Changes to a nanobody designed against holo-[acyl-carrier-protein] synthase

The target is holo-[acyl-carrier-protein] synthase from Facklamia.

Target sequence: MEIGIDIVEIDRIAKALDRHKAFPNKILSDQELRVFDKYPFQRQLIYLAGRFSAKEAYAKAIGKGIGRLRFTDLTILNDPMGRPKLVEGPIVEAVKISISHSHAYATAMVVIDCEQEIIDQAYLKFINQS

Starting nanobody, numbered sequentially: DVQLVESGGGLVQPGGSLRLSCAASGRDVSDGPMGWFRQAPGKEREFVVAIGILDDTKDAVSLEGRFTISRDNAKNTVYLQINSLRPEDTAVYYCASSESSFLIGGNNEESMDYWGQGTLVTVSS

Predicted complex (target, then binder):
């Protein structure tokens, strides 16, 4: 079992978005962009910060040697109850995600509840297919 | 073709400052993490400092904050500012780039995909 956590200042996300209009395209997959595009700006900012922190947490949980993993390789969508679920990535099974925010910060925690060998094999398969 | 070309190395006196440049082609410096590494004579290449996609930075704790990385997207260039130079800072300095979006595992050289040829910094005693 591996775990990752990340916290990001929402203001840093806002500044990145202000300086580079294509910034969401660097972070969000196409499926996530379709959700993002429907939100008003303040909601877009929170969504982007939450997805950024969750993807950072996922990468930390996989650990070193993640090679060519990109933010856009990961897709996190909400289930009908509003809970975040990873639906695309090197390993999707056994992944649990929690995302929270305040006015100033977004934070996320990722647990990959499987054997390290399975995580390593899934990751190696991913980088070899690139 | 991705190319990284370092420049700005040279001979400096202890306590001095130096700014190195890393000009990139074939890849935008904003597409992923960029980092600086160095290799002193007879030693292994070691991590110095890196900059991530949100302009967050991470430096080697042993270097006491004397090394600062910055990025100029318009010039497609990354800089290393070296302050309070010491004789032990004498090394070949390398710029590196990763295809990953993430800086993981303390920014080790195994995660870097592209390397420059390096620029020599010599600190006299």
């Amino acid at each position: 079992m591996e775990i990752g956590i990340d916290i990001v200042e929402i203001d840093r996300i806002a500044k990145a978005l202000d300086r580079h209009k294509a910034f969401p395209n660097k972070i969000l997959s196409d499926q996530e962009l379709r959700v993002f595009d429907k939100y008003p700006f303040q909601r877009q900012l929170i969504y982007l910060a939450g997805r950024f922190s969750a993807k950072e947490a996922y990468a930390k949980a996989i650990g070193k040697g993640i090679g060519r993993l990109r933010f856009t390789d990961l897709t996190i969508l909400n289930d009908p109850m509003g809970r975040p679920k990873l639906v695309e990535g090197p390993i999707v099974e056994a992944v649990k995600i929690s995302i929270s925010h305040s006015h100033a910060y977004a934070t996320a925690m990722v647990v990959i509840d499987c054997e390290q060998e399975i995580i390593d094999q899934a990751y190696l398969k991913f980088i070899n297919q690139s | 073709d991705v190319q990284l070309v370092e420049s700005g190395g040279g001979l400096v006196q202890p306590g001095g400052s130096l700014r190195l440049s890393c000009a990139a082609s074939g890849r935008d410096v904003s597409d992923g993490p960029m980092g600086w590494f160095r290799q002193a004579p007879g030693k292994e290449r070691e991590f110095v400092v890196a900059i991530g996609i949100l302009d967050d930075t991470k430096d080697a704790v042993s270097l006491e904050g004397r090394f600062t990385i910055s990025r100029d997207n318009a010039k497609n260039t990354v800089y290393l500012q070296i302050n309070s130079l010491r004789p032990e800072d004498t090394a070949v300095y390398y710029c590196a780039s990763s295809e990953s979006s993430f800086l993981i595992g303390g920014n080790n050289e195994e995660s870097m995909d592209y390397w420059g040829q390096g620029t020599l910094v010599t600190v006299s005693s």

All structures and binding changes here are computed predictions, not laboratory measurements.

In trial 1, R27Y in CDR1 leaves predicted binding essentially unchanged. Neither arginine nor tyrosine keeps a steady contact with the target, and the starting design remains the baseline.

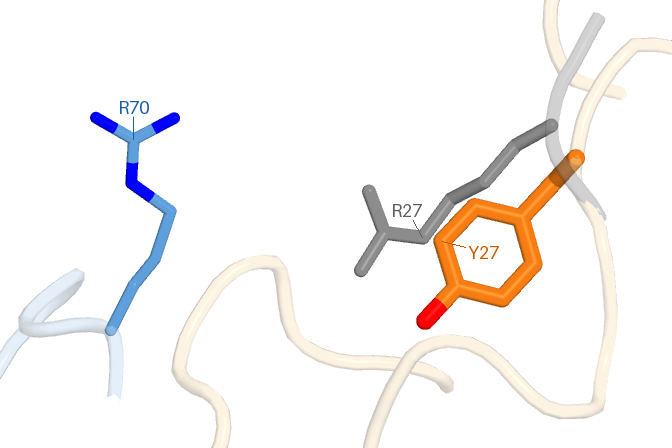
R27Y, with the old side chain in gray, the new one in orange and target R70 in blue. These views use one predicted model apiece and draw its polar contacts as dashes; some don't hold up in repeat predictions, and the text doesn't count them.

In trial 2, the predicted binding change for I53F in CDR2 is an increase. Isoleucine touches target K26 and F52, while phenylalanine also reaches F23, I27 and F71. The larger ring probably fills this aromatic patch more completely. I53F enters the baseline.

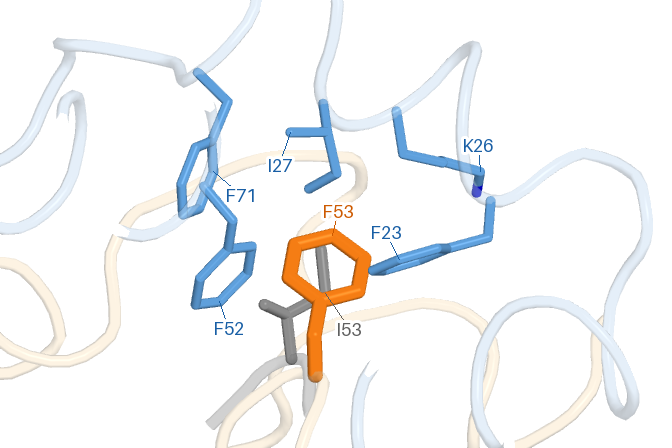
I53F with target F23, K26, I27, F52 and F71.

In trial 3, the effect of L54M in CDR2 and F102W in CDR3 on predicted binding is strongly detrimental. M54 adds target A16 and F23 but loses a backbone hydrogen bond to R12. W102 keeps most of phenylalanine's contacts, including target A59, I66, L69 and F71, but loses E56. Tryptophan may be too bulky for this pocket, although either change could be responsible. Both are discarded.

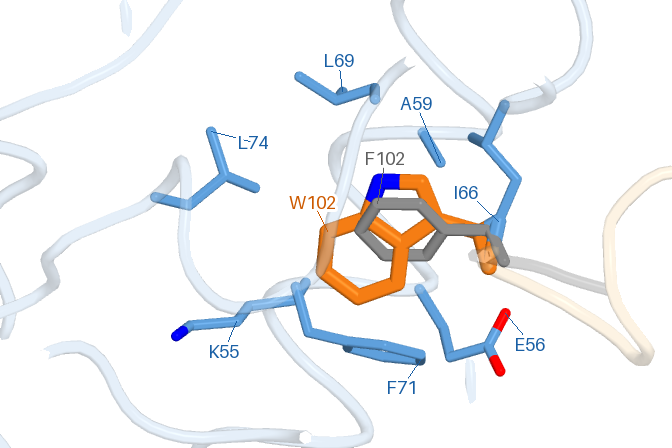
F102W with target K55, E56, A59, I66, L69, F71 and L74.

In trial 4, the F53L variant is predicted to bind worse than the baseline. Of the ring's five target partners, leucine retains only F71, suggesting that a smaller aliphatic side chain cannot span the patch. F53 stays.

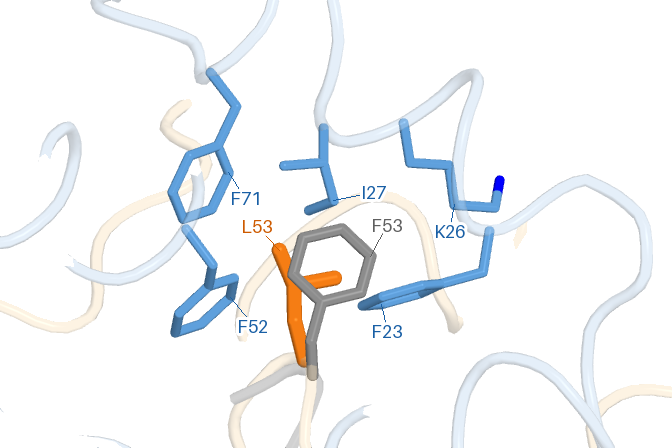
F53L with target F23, K26, I27, F52 and F71.

In trial 5, S100L in CDR3 takes predicted binding far below the baseline. Serine hydrogen-bonds to the backbone of target K26 and pairs its own backbone with that of F71. Leucine still rests against target R70 but loses both bonds, so this position appears to need a polar group. The change is dropped.

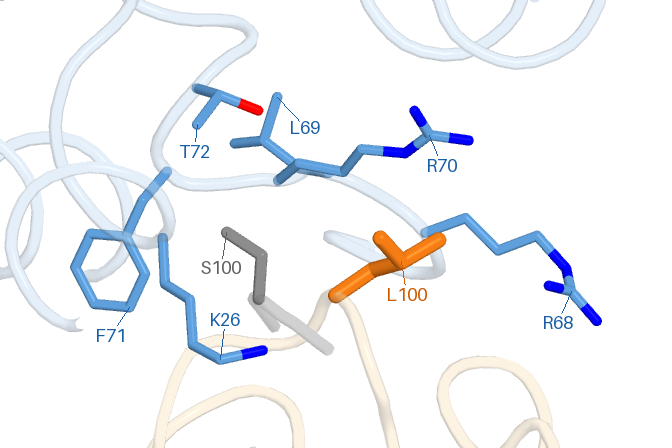
S100L with target K26, R70 and F71.

In trial 6, F53Y, F102V and the CDR3 change D113E together weaken predicted binding. The nanobody shifts, and Y53 hydrogen-bonds to target H20 while keeping only F23 from the aromatic patch. V102 leaves the pocket for target R68, and E113 loses the salt bridge that aspartate makes with R70. Any of these losses could contribute, and the baseline stands.

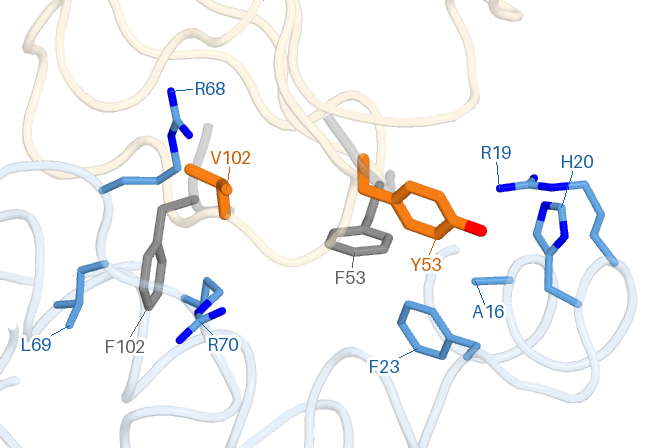
F102V and F53Y with target H20, F23, R68, L69 and R70.

In trial 7, the computed binding change for L54M, S101G and F102Y is a large decrease. M54 keeps the bond to target R12 this time, and G101 gains a backbone bond to F71. Y102, however, touches only target R68 and R70, and binder S100 loses both hydrogen bonds. The mostly nonpolar pocket may accommodate a hydroxyl poorly, though that change is not isolated. None is kept.

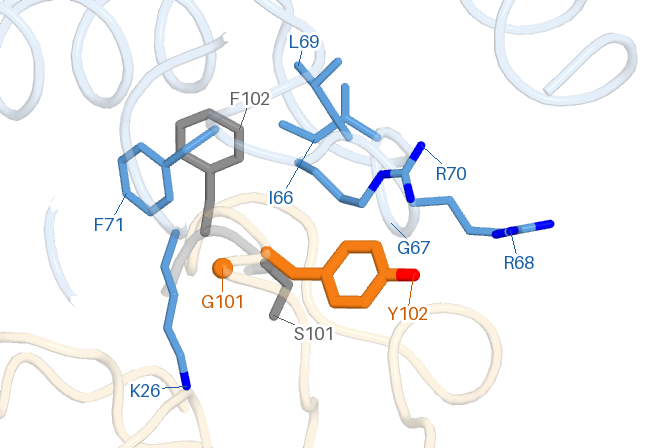
F102Y and S101G with target I66, R68, L69, R70 and F71.

In trial 8, D55N in CDR2, S100Y and F102Y have a strongly detrimental effect on modelled binding. Binder position 55 only grazes the target before and after. Y100, like leucine, lacks serine's hydrogen bonds, Y102 again sits against target R68 and R70, and binder F53 loses target F71. These losses together plausibly explain the decline, and the baseline is retained.

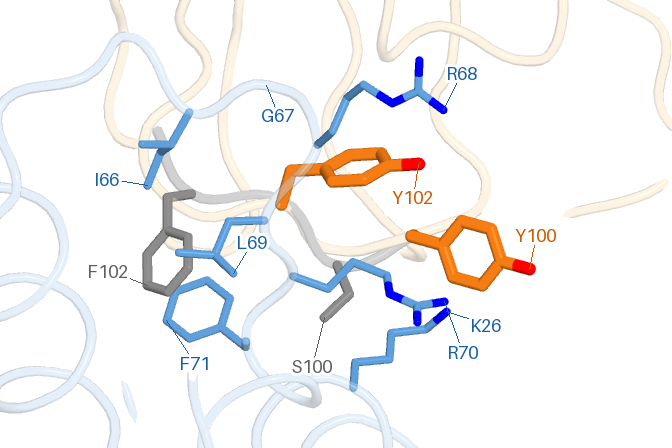
F102Y and S100Y with target K26, R68, L69, R70 and F71.

In trial 9, the variant with F53L and the CDR3 change E110D is expected to bind worse. L53 again reaches only target F71, and the shorter D110 loses glutamate's salt bridge to target R68. Because F53L is unfavorable alone, the cost of E110D is uncertain. Neither is carried forward.

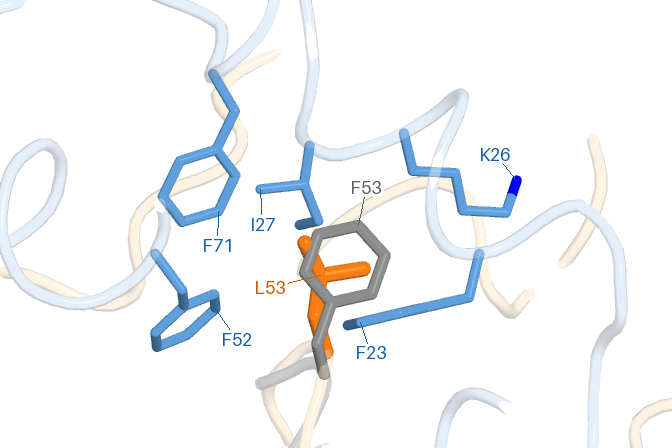
F53L with target F23, K26, I27, F52 and F71.

In trial 10, S101L brings predicted binding down from the baseline. Serine only brushes the target, whereas leucine lies against K26, I27 and F71. Binder F53 already uses those residues, so crowding is a possible explanation. Binder D28 and S30 also lose contacts with target H20. The change is discarded.

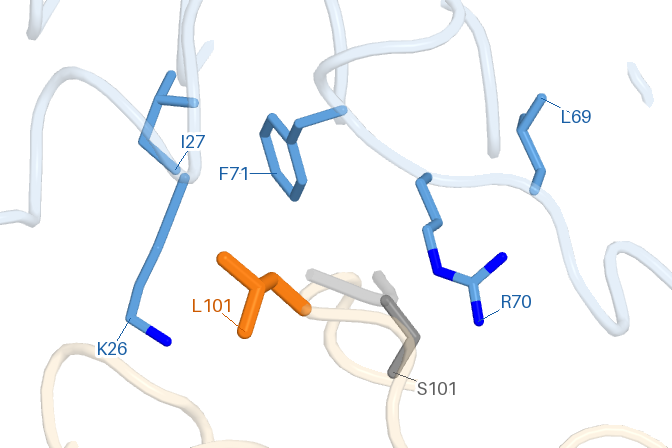
S101L with target K26, I27, L69, R70 and F71.

In trial 11, D31Q in CDR1, F53I and F102E greatly weaken predicted binding. The variant cannot be placed reliably on the target, so its contacts are unknown. In the baseline, D31 bonds to target H20 and K26, and both phenylalanines cover largely nonpolar surfaces. Removing the rings and introducing a charge at the pocket is a plausible cause. The baseline stands.

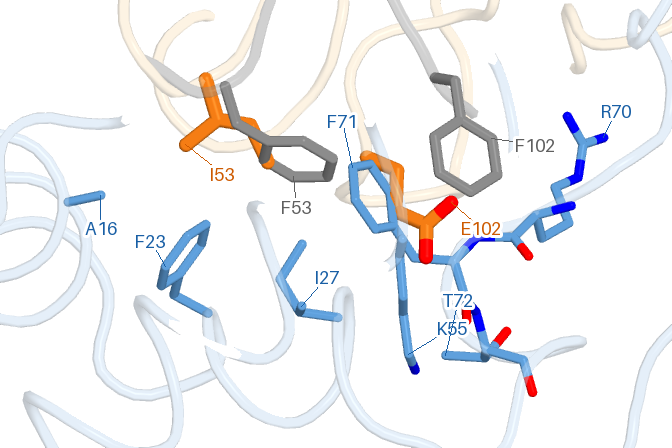
F102E and F53I laid onto the baseline's pose, with target F23, I27, K55, R70 and F71.

In trial 12, the predicted binding change for S101G, F102Y and S111Q, all in CDR3, is a decrease. G101 hardly meets the target. Y102 keeps target A59, L69, R70 and F71 but loses K55, E56, I66 and L74. Q111 trades a bond to target R70 for bonds to the G67 and L69 backbone. Partial retention of the pocket may explain why the decline is smaller than in trials 7 and 8. All three changes are dropped.

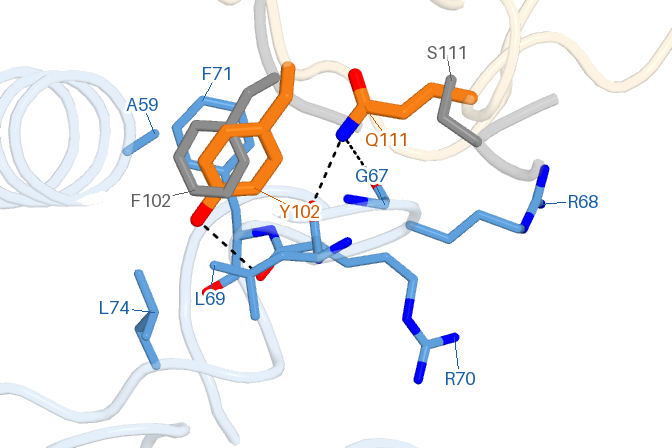
F102Y and S111Q with target A59, G67, L69, R70 and F71.

In trial 13, the effect of S100N, F102L and L103F on predicted binding is favorable. N100 preserves both of serine's hydrogen bonds and adds one to target T72. L102 holds most of the pocket and gains a backbone bond to target L69. The backbone of F103 bonds to target E56, whereas L103 has no stable contact. Extra hydrogen bonds around a still nonpolar anchor may explain the gain, which cannot be assigned to one change. All three join the baseline.

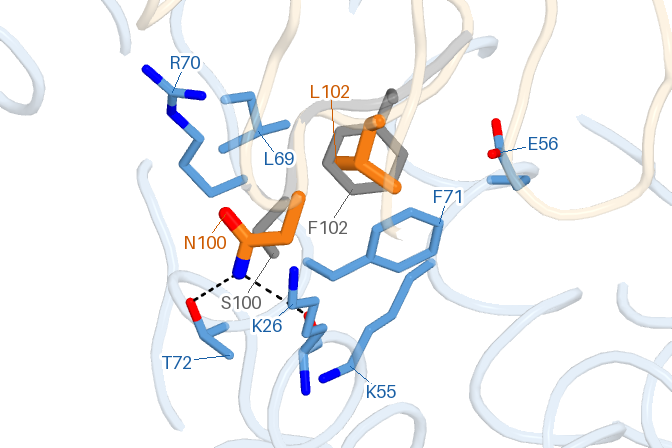
F102L and S100N with target K26, K55, E56, L69, R70, F71 and T72.

In trial 14, the variant with S101T and I104A in CDR3 is predicted to bind better. T101 settles against target G67, which serine only skims. A104 keeps isoleucine's contact with target K60 and adds packing and a backbone bond to E56, perhaps because a smaller side chain lets the loop approach more closely. Their contributions are not separated, and both enter the baseline.

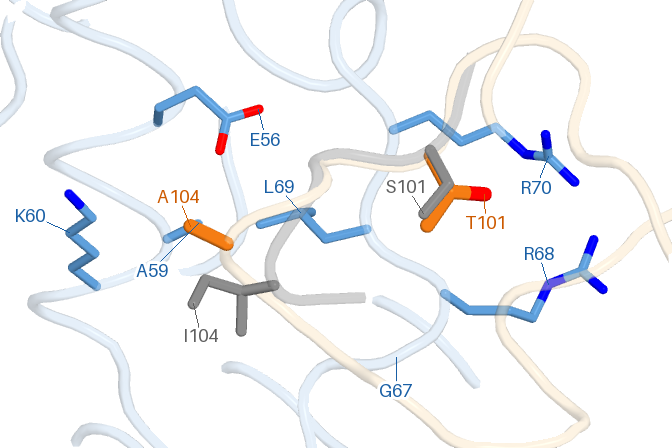
I104A and S101T with target E56, K60 and G67.

In trial 15, S30R in CDR1, D56Y in CDR2 and G106I in CDR3 move predicted binding up from the baseline. R30 gives up serine's contacts with target R19 and H20, and I106 loses glycine's marginal contact with G67. Y56 packs against and hydrogen-bonds to target R12, which aspartate scarcely reaches, and binder D55 gains a salt bridge to target R19. The contacts point to CDR2 as the source of the gain without establishing it. All three changes are kept.

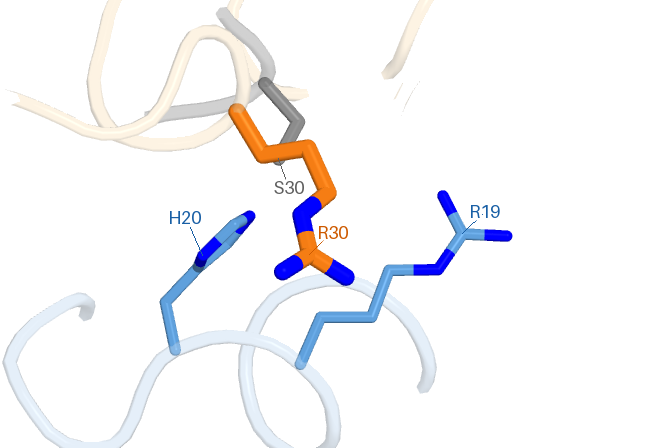
S30R with target R19 and H20.

The design from trial 15 is the best overall and is predicted to bind far better than the start, with a confidently modelled interface. It carries S30R, I53F, D56Y, S100N, S101T, F102L, L103F, I104A and G106I.

Final sequence: DVQLVESGGGLVQPGGSLRLSCAASGRDVRDGPMGWFRQAPGKEREFVVAIGFLDYTKDAVSLEGRFTISRDNAKNTVYLQINSLRPEDTAVYYCASSENTLFAGINNEESMDYWGQGTLVTVSS

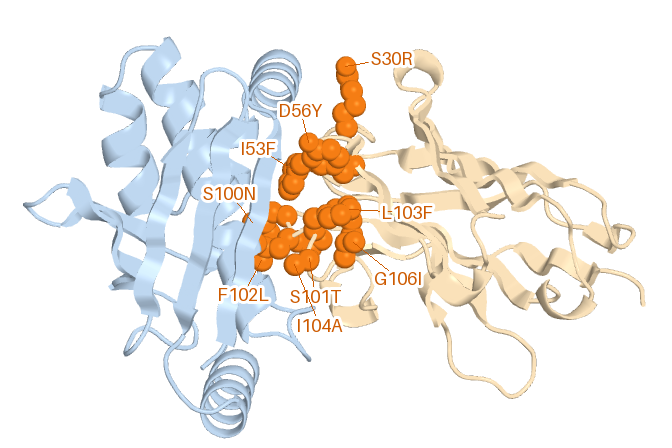
The final complex, with the target in pale blue, the binder in pale orange and side chains that differ from the start as orange spheres.

The predictions favor a binder with two nonpolar anchors surrounded by hydrogen bonds. At binder position 53, phenylalanine covers target F23, K26, I27 and F71 and outperforms isoleucine and leucine in direct comparisons. At position 102, leucine or phenylalanine suits the pocket around target K55, E56, L69 and F71. Variants with tryptophan, tyrosine, valine or glutamate there all fare worse, although each carries other changes. Position 100 favors a compact polar side chain, asparagine or serine, that can bond to the target backbone, rather than leucine or tyrosine.

Around this core, the favored design keeps L54 against target R12, I13 and F52, and pairs the acidic D55, E99 and D113 with target R19, K26 and R70, respectively. T101, A104 and Y56 are supported only as parts of combinations. The predictions argue against a bulky leucine at position 101 and against changes that pull either anchor from its site, even when they create new contacts elsewhere.